# Fitting a nanobody to the strand and helix of a DUF2007 protein

A surface that mixes greasy side chains, charges and exposed backbone poses a chemical problem: a binder must cover the nonpolar parts while compensating the polar groups it takes out of water. The target here, a DUF2007 domain-containing protein from Flavobacteriales, presented such a surface where a strand ran beside a helix. The binder was a nanobody (VHH).

Target sequence: MGLMKIFSGSEILAQALQAKIEAVGVNTIVKNNIQSAKLAGFGTADQAVEVFIQEIDFGKANPVIEEFRMSI

Starting nanobody: QVQLVETGGGLVQPGGSLKLSCAASGSISSFFNVGWYRQAPGKQRELVATMFSSGNTYSEDSVKGRFTISRDNAKNTVYLQMNSLKPEDTAVYYCNAFSSGPIAKNYWGQGTQVTVSS

The two are predicted to dock like this:
Amino acid sequence: MGLMKIFSGSEILAQALQAKIEAVGVNTIVKNNIQSAKLAGFGTADQAVEVFIQEIDFGKANPVIEEFRMSI
Amino acid sequence: QVQLVETGGGLVQPGGSLKLSCAASGSISSFFNVGWYRQAPGKQRELVATMFSSGNTYSEDSVKGRFTISRDNAKNTVYLQMNSLKPEDTAVYYCNAFSSGPIAKNYWGQGTQVTVSS
Repeated sequence: MGLMKIFSGSEILAQALQAKIEAVGVNTIVKNNIQSAKLAGFGTADQAVEVFIQEIDFGKANPVIEEFRMSI
Repeated sequence: QVQLVETGGGLVQPGGSLKLSCAASGSISSFFNVGWYRQAPGKQRELVATMFSSGNTYSEDSVKGRFTISRDNAKNTVYLQMNSLKPEDTAVYYCNAFSSGPIAKNYWGQGTQVTVSS
């Protein structure tokens, strides 16, 4: 089973989502691209942080992801 | 804006088969995964099967070997072939598409009823 991206955005929002997903027993992987985005001259770093989960965990994670989207 | 419409539900005897279809108004190849959920009366909606953009699939243990998810990207349609149906499979079946976007978003159909009864 591979990885799937569930979020791309600010570091603050990525950390908040990560905490909620891990609270239901799902491991997360965070890719922080803020430094690379700034060095490449992108206009914003607000989509530079990506959160991933294992595909097999989608069923457990998806309700949390949906609730998170509705809360922000 | 994507709309999903399920068809193919109905009444079927135990041991029978049904094939559900989900027509999408937008390209399903742009989603990270597509899938089917079901909700029986008094129960929470549960994932039945999903197909990821990688081509990998997942099925809940209770349907493994009996249900097969597939898709036709050219027709923007997702299918669920349901074989060896049991009364426990009685539920409203929902098509789902998941985008990762900047903030992940689920898209849901309105559902189609499947009733397995003698």

The site comprised the target's N-terminus, its strand from M4 to S8, its loop residue Q47 and a helical face from E55 to R69. Numbering is sequential along each chain and follows no antibody scheme. Residues belong to the binder unless assigned to the target.

All structures and outcomes described here were predicted by a model, and none was measured experimentally. Each step made one or two replacements in the incumbent, the best design up to that point, and was judged against it.

## Step 1: A104P

A104, in the CDR3 loop, rested against target I6. Once A104P was adopted, the binder was predicted to hold the target more tightly. Proline lay against target F7 and I65, spanning strand and helix. Its ring probably supplied more nonpolar surface while restraining the loop's backbone. This variant became the incumbent.

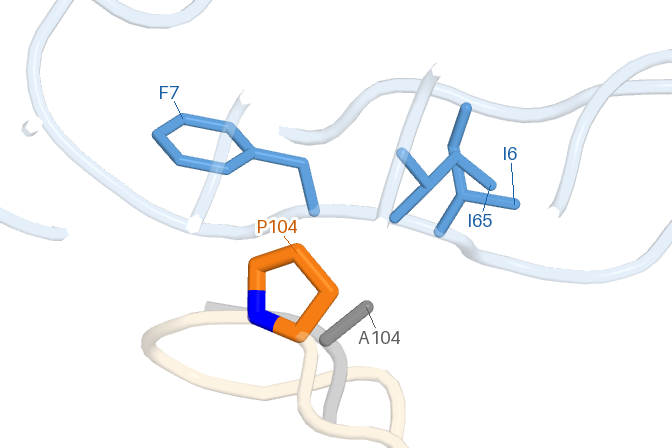
A104P with target I6, F7 and I65; close-ups show the old side chain in gray, the new one in orange and target residues in blue. Throughout, dashed lines are the polar contacts of just the one model drawn; a bond that most other predictions lack is treated as absent in the text.

## Step 2: I103L/P104R

I103 touched target F7, R69 and I72, and P104 touched target F7 and I65. With I103L/P104R, binding was expected to be poorer. The pose shifted, and leucine found no lasting partner. Arginine still met target F7 and hydrogen-bonded to target Q47 and the S8 backbone, but both it and F98 lost target I65. The new polar bonds apparently did not repay the lost packing, though neither replacement could be blamed alone.

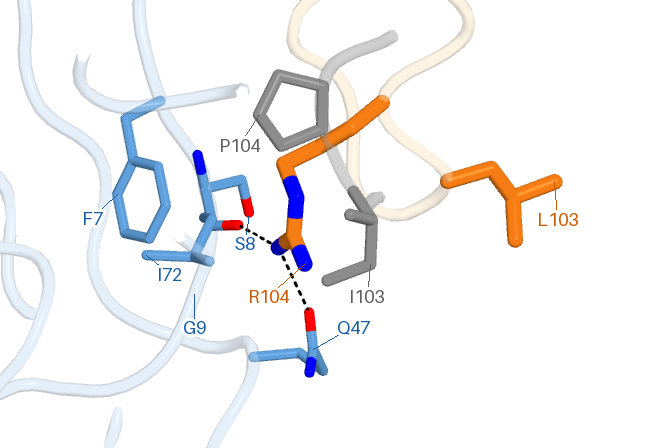
I103L/P104R with target F7, S8, Q47 and I72, the old binder laid onto the new pose.

## Step 3: N96G/F98W

In CDR3, N96 grazed target N62, while F98 sat among target M4, I6, F58 and I65. Under N96G/F98W, predicted affinity fell sharply. The model could not place the variant reliably. Tryptophan may have been too large for that hydrophobic cluster, or glycine may have loosened the base of the loop.

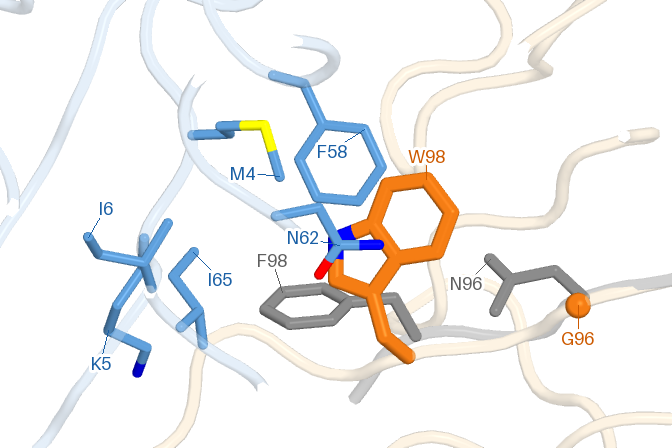
N96G/F98W laid onto the earlier design's pose, with target M4, I6, F58, N62 and I65.

## Step 4: N56H

N56, in CDR2, hydrogen-bonded to target E55. Once N56H was made, the modelled binder held the target far more loosely. Histidine kept that bond and leaned on target M1 and E55. Elsewhere, N96 gained a hydrogen bond to target N62, while T50 lost target F58 and I103 lost target I72. These modest changes did not explain so large a drop.

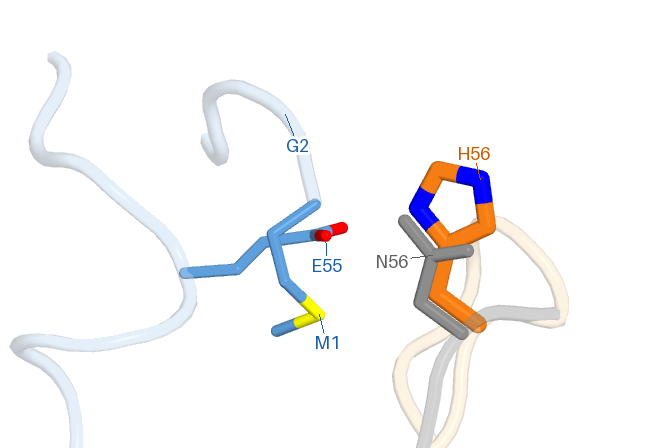
N56H with target M1, G2 and E55.

## Step 5: N106Q

N106, in CDR3, hydrogen-bonded to target N62 and lay against target E66. With N106Q, binding was predicted to be much poorer. The nanobody adopted a different pose, in which glutamine bonded to the backbone of target M1 and touched target L3 and Q54. Glutamine carries the same amide one carbon farther out, so the original bond probably depended on asparagine's shorter reach.

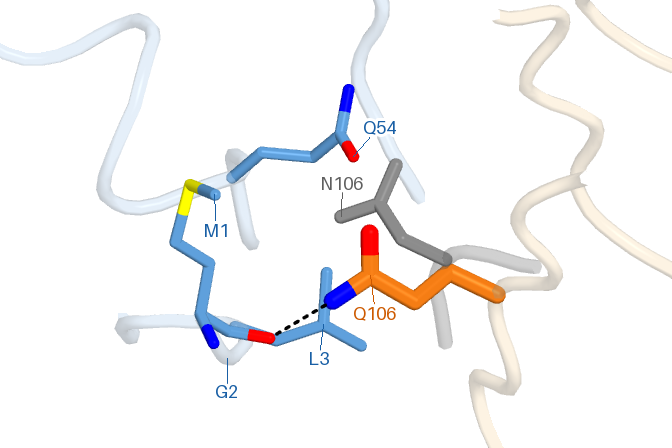
N106Q with target M1, L3 and Q54, the old binder laid onto the new pose.

## Step 6: F52Y/Y58Q

In CDR2, F52 contacted target M1, M4, E55 and F58, and Y58 contacted target I56. Under F52Y/Y58Q, computed affinity dropped steeply. No dependable pose emerged. Burying a new hydroxyl at position 52 could have been costly, as could losing the ring at position 58; this step did not separate the two.

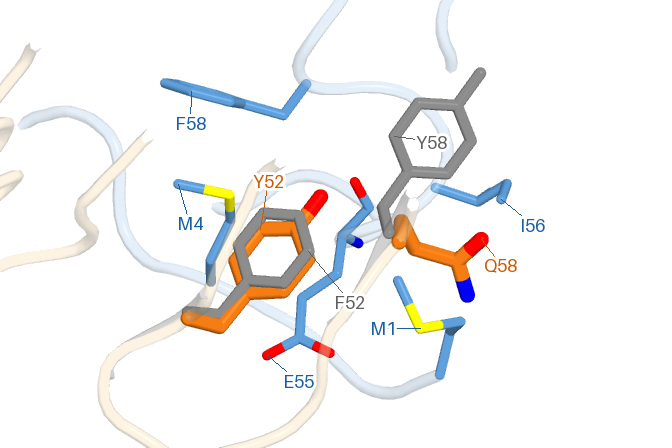
F52Y/Y58Q laid onto the earlier design's pose, with target M1, M4, E55, I56 and F58.

## Step 7: S100D

S100, in CDR3, sat against K5 and I6 of the target strand. Once S100D was introduced, the binder was predicted to bind far more loosely, and its placement became uncertain. A nearby lysine might seem to invite an acid, but proximity does not guarantee a salt bridge. Aspartate probably brought extra bulk and a poorly solvated charge into a tight space.

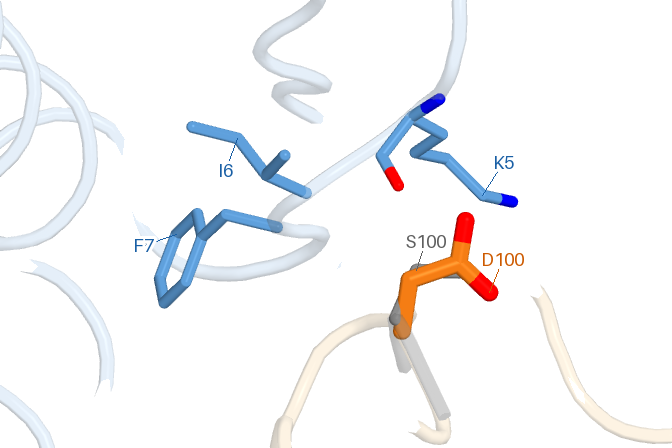
S100D laid onto the earlier design's pose, with target K5, I6 and F7.

## Step 8: S100Y

S100Y put an aromatic ring in place of the same serine beside target K5 and I6. With this replacement, binding was expected to be much weaker. Again the model settled on no reliable pose. That an acid and a neutral ring fared alike suggested a shortage of room at this position.

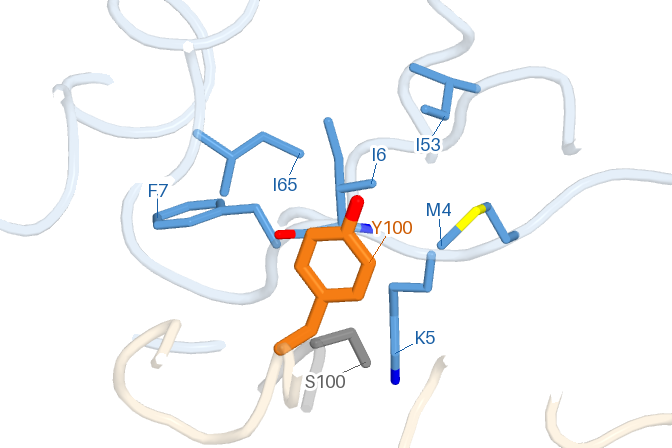
S100Y laid onto the earlier design's pose, with target M4, K5, I6, F7, I53 and I65.

## Step 9: Y58L

The binder's Y58 rested on target I56. Under Y58L, predicted affinity stayed about the same. Leucine kept that contact and added target M1, while N106 lost its contact with target E66. An aliphatic side chain seemed to serve about as well as the ring here. The replacement was not carried forward, and A104P remained the incumbent.

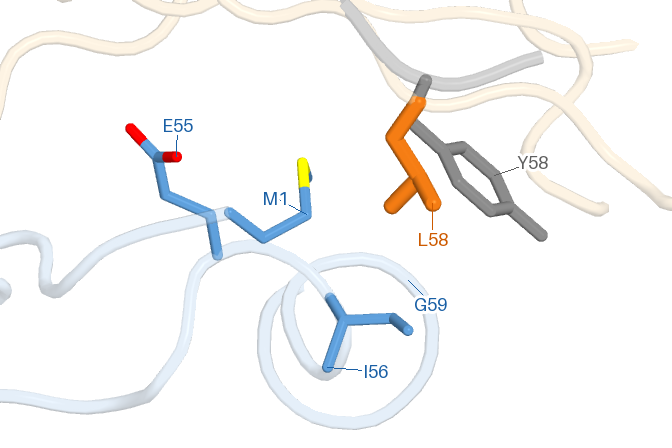
Y58L with target M1, E55, I56 and G59.

## Step 10: F52Y/S100L

F52 lay among target M1, M4, E55 and F58, and S100 adjoined target K5 and I6. Once F52Y/S100L was made, the binder's predicted grip was far looser, with no trustworthy pose. Leucine fitted the pattern of excess bulk at position 100. F52Y had again been paired with another replacement, so its own cost remained unknown.

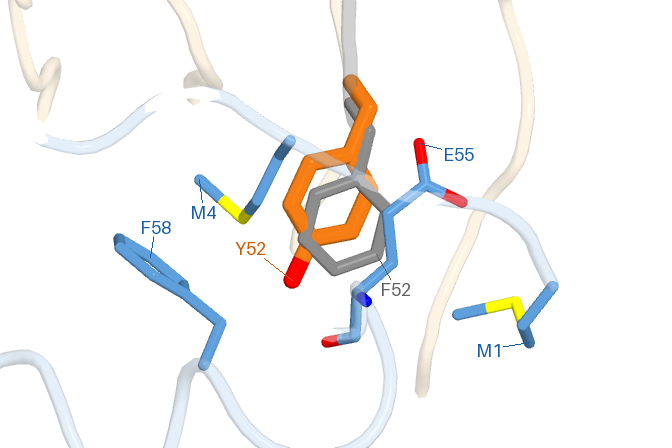
F52Y laid onto the earlier design's pose, with target M1, M4, E55 and F58.

## Step 11: P102M/I103V

P102 shared a backbone-to-backbone hydrogen bond with target S8, and I103 touched target F7, R69 and I72. With P102M/I103V, binding was predicted to be poorer. Methionine met target Q47 but lacked the backbone bond, and valine reached only target R69. Both a less constrained loop and a shorter hydrophobic side chain may have contributed.

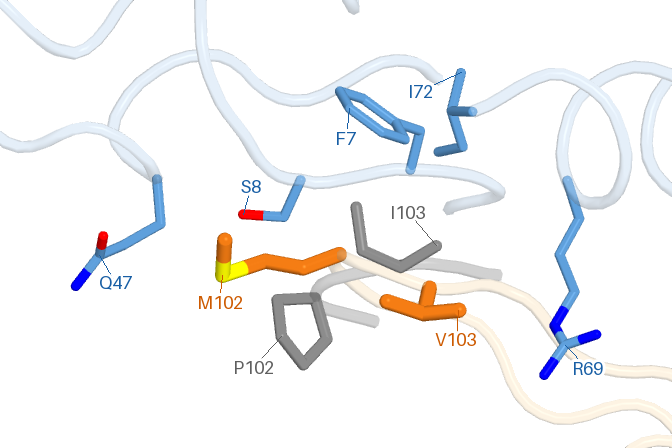
P102M/I103V with target F7, S8, Q47, R69 and I72.

## Step 12: K105Y

K105, in CDR3, lay against target R69, bringing two positive charges close together. Under K105Y, computed affinity moved downward. Tyrosine removed the repulsion but made no persistent contact. N96 and N106 gained hydrogen bonds to target N62 and E66, respectively, while T50, I103 and P104 lost target F58, I72 and F7. The lost packing may have outweighed any electrostatic relief.

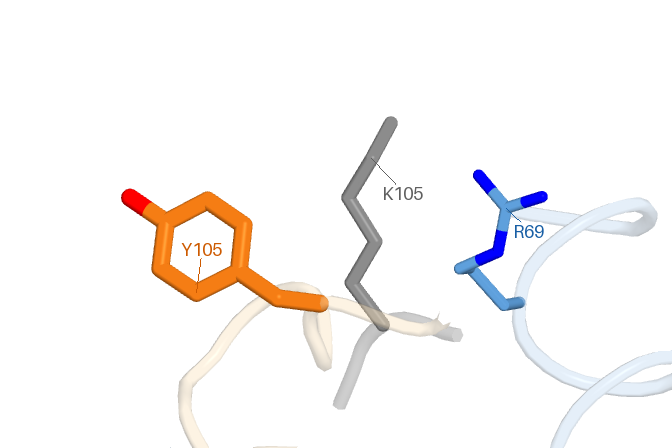
K105Y with target R69.

## Step 13: T50S/I103P

T50, in CDR2, touched target F58, and I103 touched target F7, R69 and I72. Once T50S/I103P was introduced, the modelled binder held on far more loosely. Neither new residue kept a stable contact. In the shifted pose, F52 lost target M1, and S54 and N56 lost their hydrogen bonds to target E55. Removing threonine's methyl group or constraining the loop with another proline may have displaced CDR2.

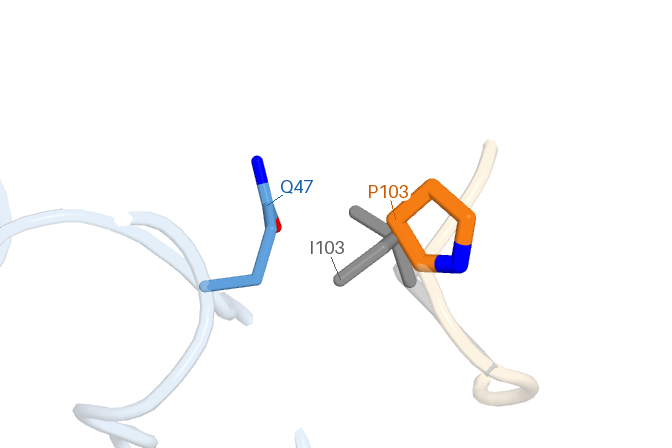
I103P with target Q47, the old binder laid onto the new pose.

## Step 14: S100N/I103T

S100 adjoined target K5 and I6, while I103 reached target F7, R69 and I72. With S100N/I103T, binding was expected to be much poorer. The binder shifted, leaving both new side chains without steady partners, and F52, Y58 and F98 lost target M1, I56 and I65, respectively. Added bulk at position 100 and reduced nonpolar surface at 103 were both plausible causes.

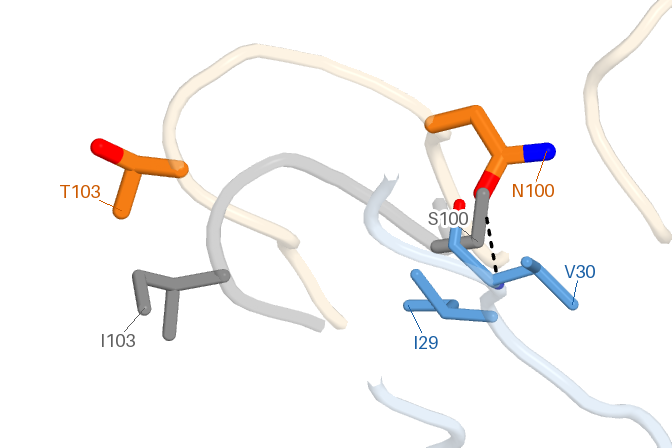
S100N/I103T with target I29 and V30, the old binder laid onto the new pose.

## Step 15: F52H

The ring of F52 covered target M1, M4, E55 and F58. Under F52H, predicted affinity declined. Histidine retained only target E55, and the pose shifted. Y37 and N96 gained contacts around target N62, but S54 and N56 no longer bonded to target E55. The smaller, more polar ring probably suited this greasy patch less well and left its neighbours out of position.

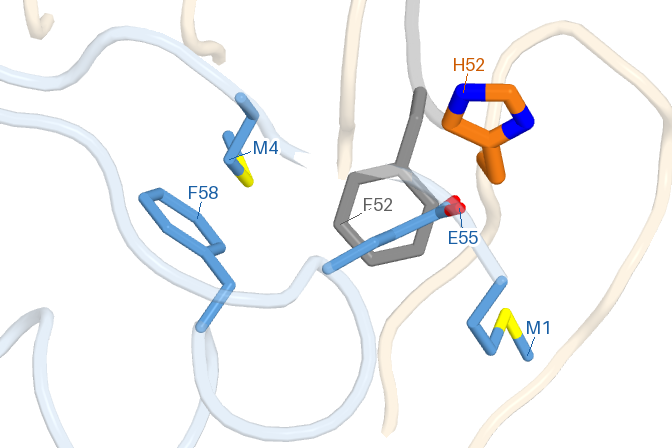
F52H with target M1, M4, E55 and F58.

## Step 16: F98I/P104R

F98 nestled among target M4, I6, F58 and I65, and P104 met target F7 and I65. Once F98I/P104R was made, the binder was predicted to bind much more weakly. Isoleucine kept only target F58, and arginine merely brushed target M4, K5 and R69. The shifted pose brought F32 onto target M4 and F58 but broke the bonds from S54 and N56 to target E55. Giving up two side chains that bridged strand and helix probably unseated the binder.

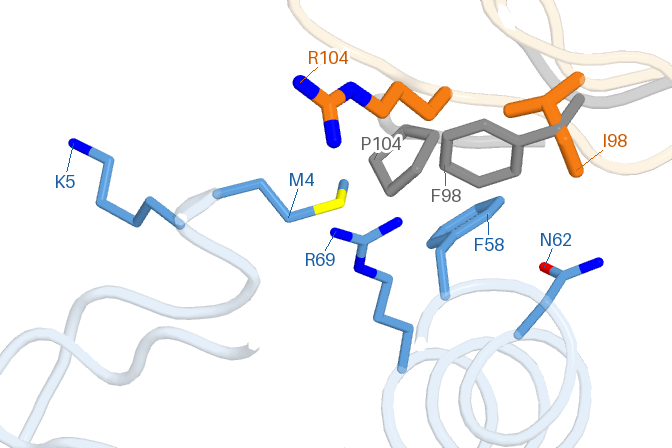
F98I/P104R with target M4, K5, F58, N62 and R69, the old binder laid onto the new pose.

## Step 17: P102T

The backbone of P102 hydrogen-bonded to that of target S8. With P102T, binding was expected to be far poorer. Threonine touched and hydrogen-bonded to target Q47 instead, and T50 lost target F58. As in the methionine variant, the backbone bond disappeared, suggesting that proline helped shape the loop for its approach to the strand.

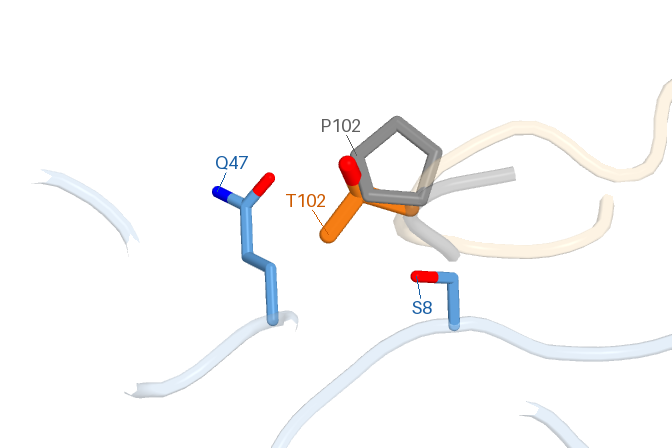
P102T with target S8 and Q47.

## Step 18: F32N/S100A

F32, in CDR1, had no lasting contact with the target, and S100 sat against target K5 and I6. Under F32N/S100A, predicted affinity moved upward. Asparagine hydrogen-bonded to the backbone of target K5, and alanine preserved serine's contacts. N33 took over from T50 against target F58, while I103 lost target I72 and N106 lost target E66. The new bond and a small, less polar residue beside the strand could each have helped, but neither was tested alone. Both replacements joined A104P in the incumbent.

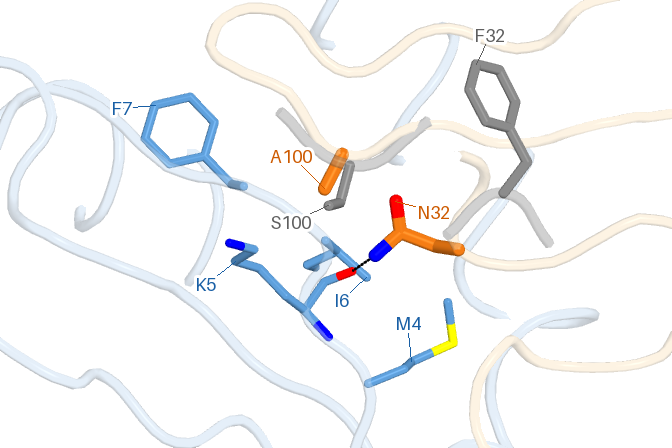
F32N/S100A with target M4, K5, I6 and F7.

## Step 19: I103G/K105Y

In the new incumbent, I103 and K105 both lay against target R69. Once I103G/K105Y was introduced, the modelled binder held the target far more loosely. Tyrosine did touch target R69 this time, but glycine made no stable contact. Y37 gained a hydrogen bond to target E66, whereas F98 lost target M4 and F58. Glycine may have made CDR3 too flexible, adding to the penalty seen earlier for K105Y alone.

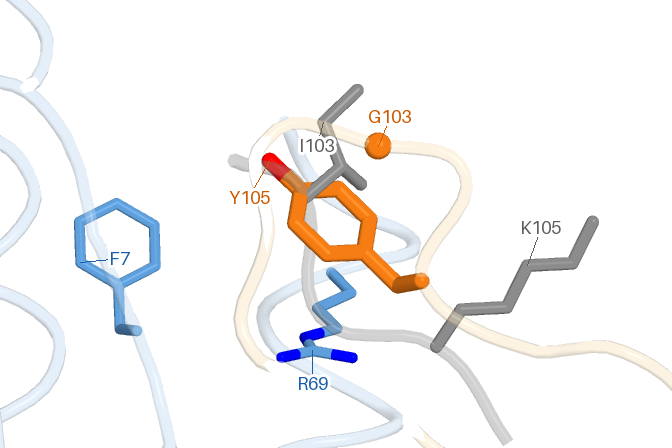
I103G/K105Y with target F7 and R69.

## The resulting design

The best design was F32N/S100A/A104P. It had a confidently modelled interface and was predicted to bind far better than the starting nanobody.

Final sequence: QVQLVETGGGLVQPGGSLKLSCAASGSISSFNNVGWYRQAPGKQRELVATMFSSGNTYSEDSVKGRFTISRDNAKNTVYLQMNSLKPEDTAVYYCNAFSAGPIPKNYWGQGTQVTVSS

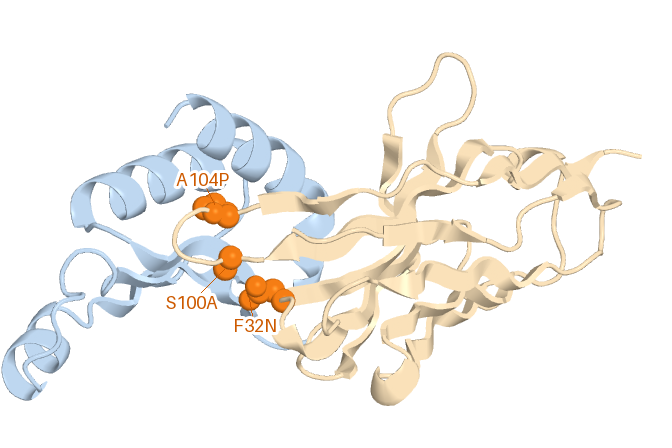
The whole final complex, with the target in pale blue, the binder in pale orange and side chains that differ from the start as orange spheres.

## What this target wants from a binder

The predictions favored nonpolar side chains that bridged the target's strand and helix: F52 over target M1, M4 and F58, F98 among target M4, I6, F58 and I65, and P104 against target F7 and I65. Along the strand, they favored proline at 102 and a very small residue at 100, with the best result from alanine paired with N32, which bonded to the target backbone. Along the helix, they favored S54 and N56 bonding to target E55, Y37 and N106 bonding to target N62, and I103 and K105 resting on target R69. Position 58 accepted either tyrosine or leucine.

The predictions argued against larger side chains at 100, histidine at 52 or 56, a longer amide at 106 and tyrosine at 105. Every variant that replaced F98 or I103 also fared worse, though each carried a second replacement. New hydrogen bonds did not make up for a displaced pose, and the favored changes added contacts while leaving the hydrophobic center in place.